# Binding the strand edge and neighbouring helix of a STAS domain

The edge of a β-strand offers backbone hydrogen bonds, but water offers the same bonds to any approaching protein. A binder must pair with the edge and also suit the mixture of greasy and charged side chains around it. That is the problem posed by this STAS domain-containing protein from unclassified Armatimonadota.

Target sequence: MSRQGDSCFEIRLRNAEGIPIVQVVGNMTRAALKTVRLILERLASAGHYHVVLNIERVHNINWKLLTGLAGAVRSIRQHYGVVDLVPSRENVQELLQADRIGRLFRISLSERHAISRIKKLPRPPDKVSDTSARLK

Starting minibinder, 66 residues: MTEEELIAALVDRFASSADEDVELVIRVYGDDPDDPWFEFEADNRVITFRKKNGQLVILAPRRRPQ

In silico complex, binder last:
């Protein structure tokens, strides 16, 4: 009767050194992906274009489902951002061999490494401070 | 209010915060994929929702132990 393991998932949204971390735990279902997509869209709308997607605790990954994030990820990349994907040990080799996933995500072997790599990226231009037009 | 609208509002609030101690937890359960249970956890507060006839119904709020 209980089917909680098949349909149950958890998403933890954390901040680490100014970098949003979206962590998924459990099964990466269509519902989980829809929620992650919405989160990425809202983060991008708030100006967060450097995001870690941590799936270290996801048991089985249907790689086709991850391509459902393509629109949100491409939107972030159009703002010179990155979504840094952190897989589990058991999934890392399969993920590294999936061409389409590697084209969408940067892949880091740990959350700490992803954070470190993001901190070394150039900051996006500050849109709010463009006041040079008042010299007319 | 839809579950998507509630999630968006909570994420927007998270995104405007610089506080590293803030964590948003979203849990989804259920036997029926068209009628899941939602739990939202922040600041040791847990609010559980169930979708009924396309609308969210608040279940009794729960306080996280410890």

All structures here are computed, and every verdict on binding comes from a prediction of the interface, not a measurement.

In the starting model, binder L24, I26 and V28 on strand 1 pair with the backbone of target L13, I11 and F9, while binder helix 1 lies against the target helix bearing L38, I39, R42 and L43. Each candidate is built on the running best, initially this design, and compared with it.

## Helix 1 and the paired strand

D12N+V25S changes an aspartate that forms a salt bridge with target R42 and a valine resting on target E10 and R12. The candidate is predicted to bind more weakly. Binder S25 keeps the valine's neighbours, but N12 has no stable partner, and target K34 trades its salt bridge from binder E4 to E3. Either the lost charge or serine's lower strand preference could be responsible.

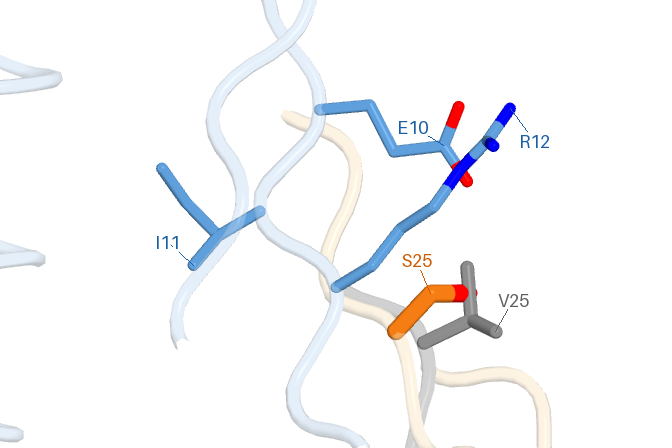
V25S beside target E10, I11 and R12, with the old side chain gray, the new one orange and target residues blue. Throughout, dashed lines are the polar contacts of just the one model drawn; the text goes by what most predictions agree on, which may be fewer bonds.

V11A+E23T+R27E replaces a valine nestled among target L13, I39, R42 and L43, along with the salt-bridge partners of target R12 and E10. The combination is predicted to be deleterious. Binder A11 reaches only target I39 and R42, both bridges disappear, and binder E27 puts negative charge beside target E10. Poorer packing and mismatched charge may both contribute.

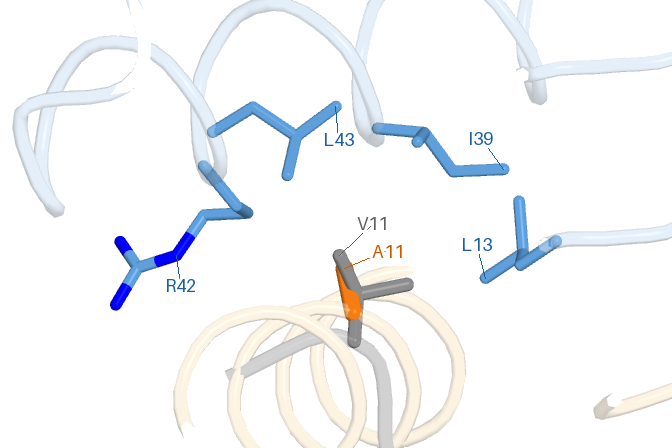
V11A among target L13, I39, R42 and L43.

V25L+I26H+R27Y rewrites a stretch that touches target E10 and R12 and bonds to the backbone of target I11. Weaker binding is predicted. The binder can no longer be placed reliably, so its new contacts are unknown. Losing the β-branched valine and isoleucine may destabilize the pairing strand.

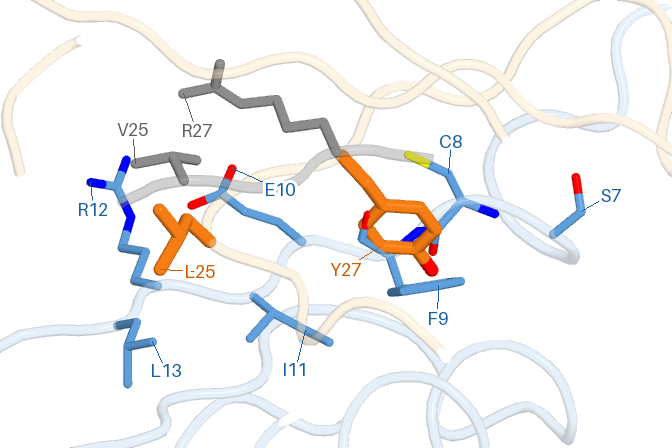
R27Y and V25L, laid onto the earlier design's pose, along target S7 to L13.

S17A removes the hydroxyl from a loop serine that only grazes target N15. The substitution is predicted to be neutral and is not kept. Alanine makes no lasting contact, which suggests that this position contributes little.

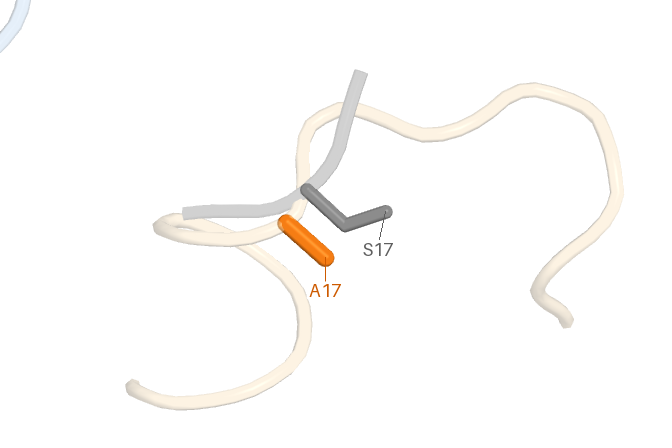
S17A, with no target residue close enough to be drawn.

L24K+V25E puts charges in place of the leucine lying against target L13 and the valine beside target E10 and R12. This candidate is predicted to bind more weakly, and its bound arrangement is uncertain. Lysine probably suits the nonpolar target L13 poorly, although the glutamate may also be at fault.

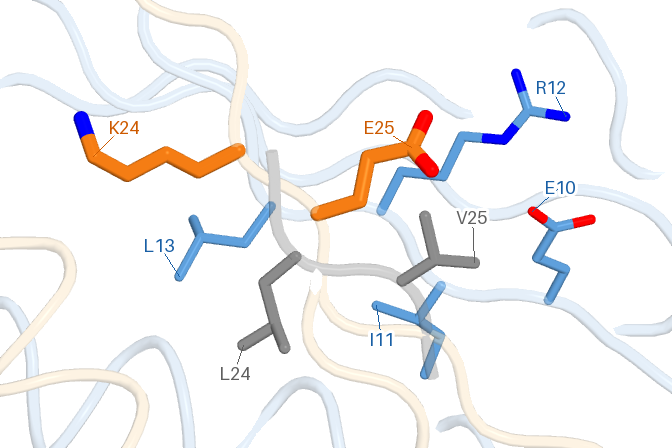
V25E and L24K beside target E10, I11, R12 and L13.

A8Q+V25Q lengthens the alanine touching target R42 and again replaces the valine over target E10 and R12. The pair is predicted to be deleterious, leaving the starting design as the running best. No dependable model of the complex emerges, so crowding at the helix and a less stable strand remain only possibilities.

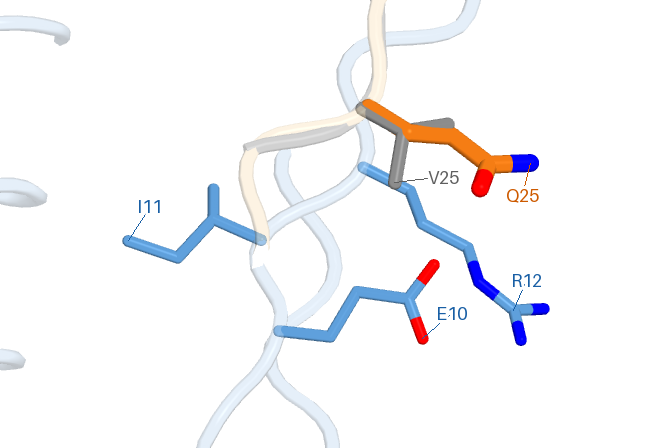
V25Q near target E10, I11 and R12.

## The loop before strand 1 and the polar surface

E20P+V22A alters a glutamate that touches target N15 and A16 and bonds to the backbone of target E17, plus a valine that skims target L13, R14 and N15. The candidate is predicted to bind more tightly and becomes the running best. Binder P20 only brushes target N15, and A22 stays marginal, so contacts do not explain the gain. Proline may stiffen the loop, but the substitutions are not tested apart.

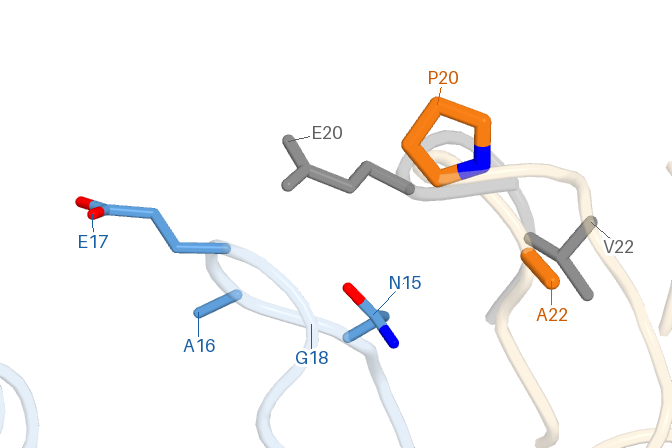
E20P and V22A near target N15, A16, E17 and G18.

E4R+V25T+Q55R changes a glutamate that bridges to target K34 and touches target L38, the valine over target E10 and R12, and a glutamine with no regular target partner. The set is predicted to be neutral and is not carried forward. Binder R4 still touches target L38 and now bridges to target E41, while binder T25 rests on target E10. Exchanging one ion pair for another may leave the balance unchanged.

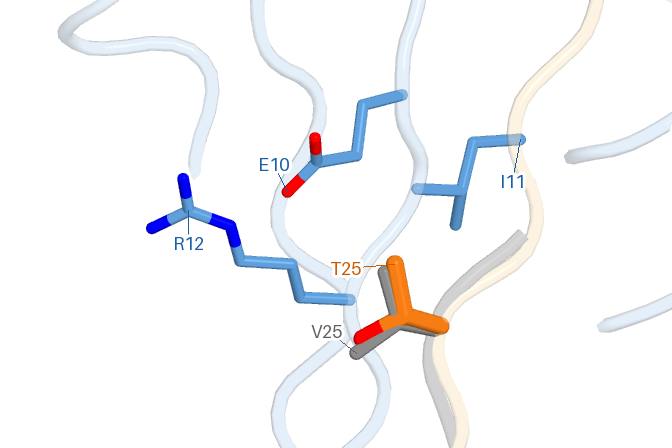
V25T alongside target E10, I11 and R12.

V25T+Q55R+I58K repeats the valine and glutamine substitutions, this time with a change to a strand 4 isoleucine that has no sustained target contact. It is predicted to be beneficial, and all three enter the running best. Binder T25 lightly touches target I11 and R12, binder R55 and K58 engage nothing on the target, and the salt bridges from binder E4 and E23 drop out. These contacts do not account for the gain. The preceding candidate hints at an indirect role for I58K, but it also differs at position 4.

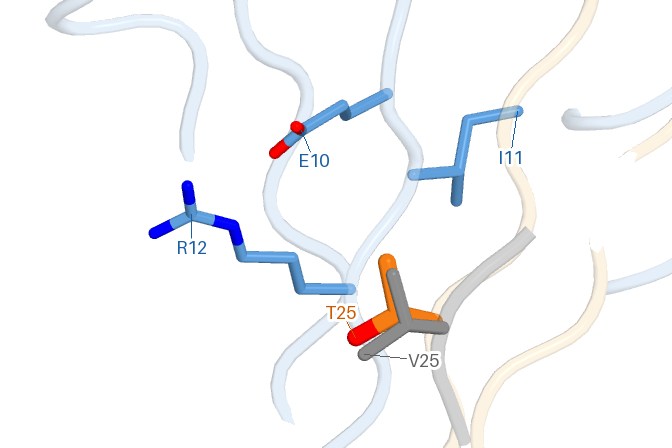
V25T with target E10, I11 and R12 shown.

## The contact face of helix 1 and the end of strand 1

F14Y+Y29M+G30Y alters the ring lying on target L13, R14 and N15, the tyrosine on target C8, and a glycine just within reach of target S7 and A31. Binding is predicted to be much weaker. Yet binder Y14 gains hydrogen bonds to the backbone of target R14 and N15, M29 retains target C8, and Y30 meets target S7. The cost may lie in stripping water from the hydroxyl at position 14 or losing glycine's backbone freedom, neither of which contacts reveal.

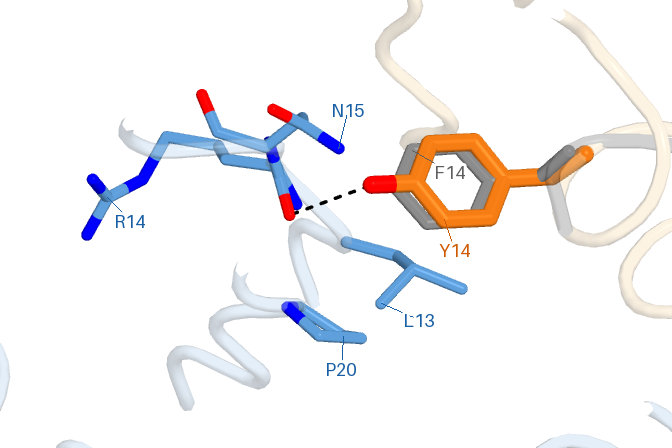
F14Y beside target L13, R14, N15 and P20.

A15H enlarges an alanine whose backbone hydrogen-bonds to target H48. On its own, this is predicted to be strongly deleterious. The new histidine both touches and bonds to target H48, but binder V11 loses target L13 as binder I7 picks up target I39. The added bulk seems to shift the helix in its seat.

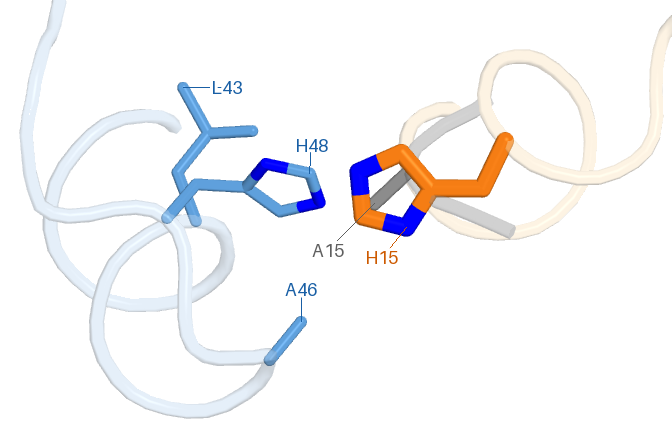
A15H near target L43, A46 and H48.

V11F+D32N replaces the valine enclosed by target L13, I39, R42 and L43, and a loop aspartate without a target partner. The candidate is predicted to bind far more weakly, with no trustworthy placement. Phenylalanine probably overfills a space that alanine underfills, though neither is tested alone.

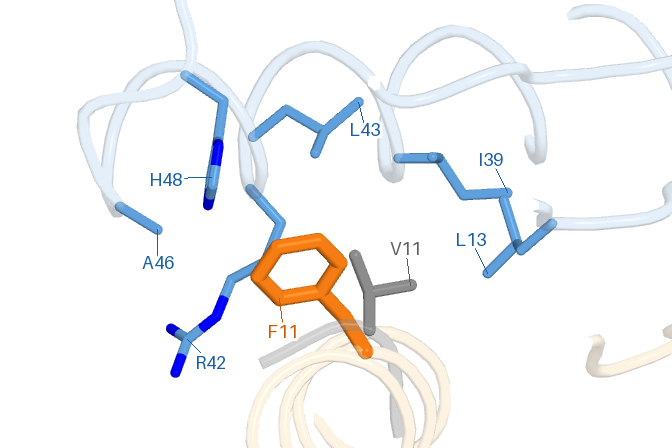
V11F among target L13, I39, R42, L43, A46 and H48.

F14A+G30R removes the ring covering target L13, R14 and N15 and replaces the glycine near target S7 and A31. The effect is predicted to be severely deleterious, and the model leaves the binder's position unresolved. Lost aromatic packing is a plausible cause, but both candidates that change binder F14 also change G30, so either position could matter.

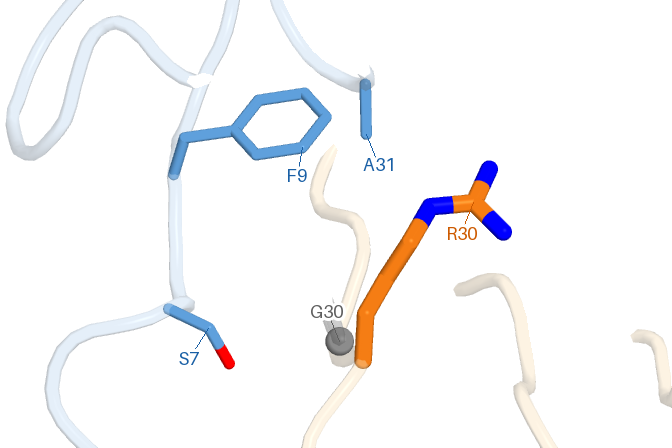
G30R near target S7, F9 and A31.

I7L+D12Q+R27M swaps the isoleucine on target L38 and neutralizes the partners of target R42 and E10. Much weaker binding is predicted. Binder L7 keeps target L38 and M27 still lies on target E10, while Q12 hardly reaches target R42 and A46. With packing largely preserved, the missing salt bridges are the likeliest explanation.

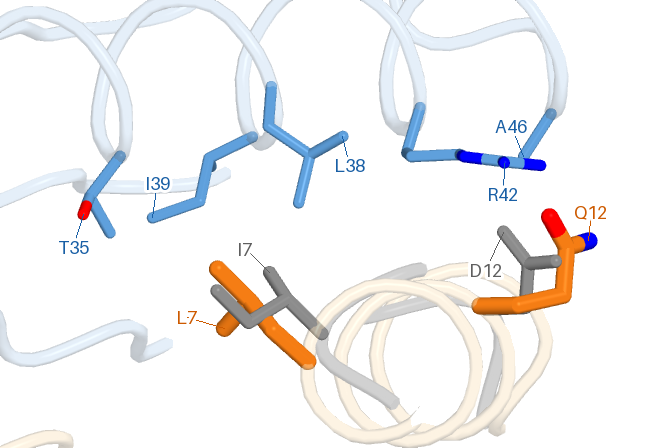
I7L and D12Q facing target T35, L38, I39, R42 and A46.

## The rim and strand 2

E4R+Y29W changes residues that touch target L38 and C8, respectively. The pair is predicted to be beneficial and joins the running best. Binder R4 stays on target L38, this time without a bridge to target E41, while binder W29 spans target C8 and R3. The broader ring may supply the gain, since E4R also appears in a neutral candidate, but nothing isolates it.

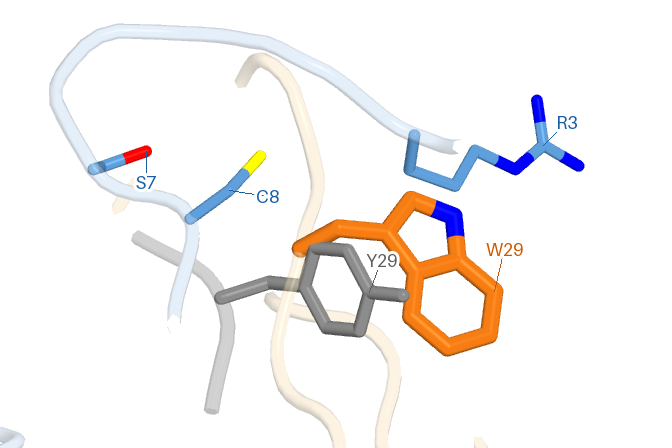
Y29W beside target R3, S7 and C8.

D12R+P20N reverses the charge paired with target R42 and replaces the proline that brushes target N15. This candidate is predicted to bind more weakly. Binder R12 now sits near the equally positive target R42, and binder N20 makes only glancing contact with target N15 and G18. Repulsion and a looser loop could each contribute, even though binder F14 regains target N15.

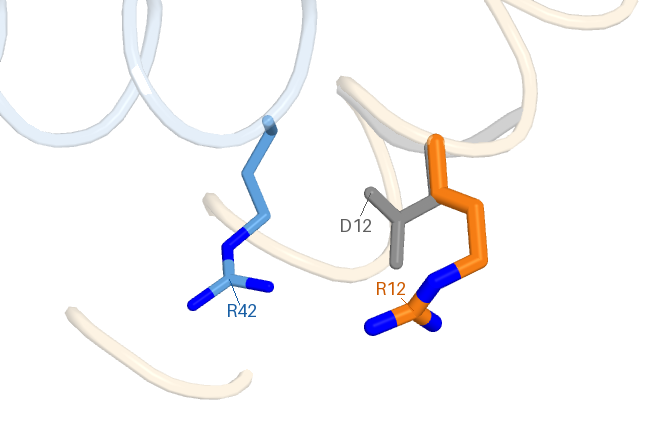
D12R opposite target R42.

W37I replaces a strand 2 tryptophan that has no persistent contact with the target. The substitution is predicted to be beneficial and is kept. Isoleucine does not engage the target either, so contacts offer no explanation. Its strong strand preference might support the binder's own sheet.

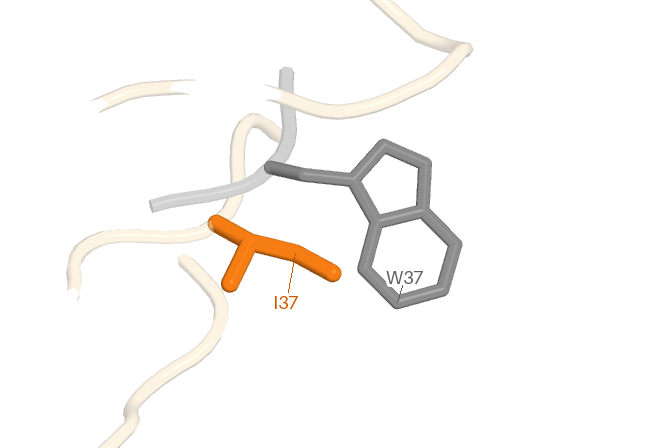
W37I, with no target residue near enough to appear.

## The whole interface

The overall best design carries E4R+E20P+V22A+V25T+Y29W+W37I+Q55R+I58K. It is predicted to bind far more tightly than the start, and its interface is modelled with confidence.

Final sequence: MTERELIAALVDRFASSADPDAELTIRVWGDDPDDPIFEFEADNRVITFRKKNGRLVKLAPRRRPQ

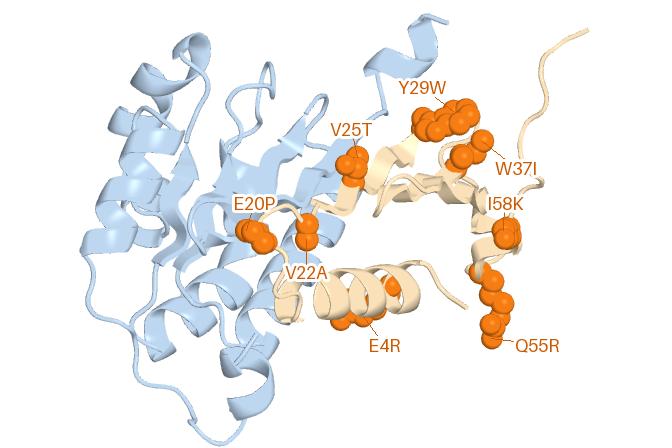
The final complex, with the target pale blue, the binder pale orange and side chains that differ from the start as orange spheres.

The predictions favor a binder strand that pairs with target L13, I11 and F9 through nonpolar residues, here L24, I26 and V28, with a β-branched valine or threonine at binder position 25. On helix 1 they favor a medium-sized V11 among target L13, I39, R42 and L43, a phenylalanine at 14 over target L13, and alanine at 15 and probably at 8. Charges should complement the target, with binder D12 facing target R42 and binder R27 facing target E10.

The predicted gains come from candidates that preserve this core and mostly adjust its surroundings, including proline at binder position 20, tryptophan at 29 and isoleucine at 37. The predictions argue against added bulk at binder 11, 15 or 30, charges at 24 and 25, and loss of the charges at 12 and 27. Among these preferences, only those at 15 and 37 rest on single substitutions, and the rest are inferred from combinations.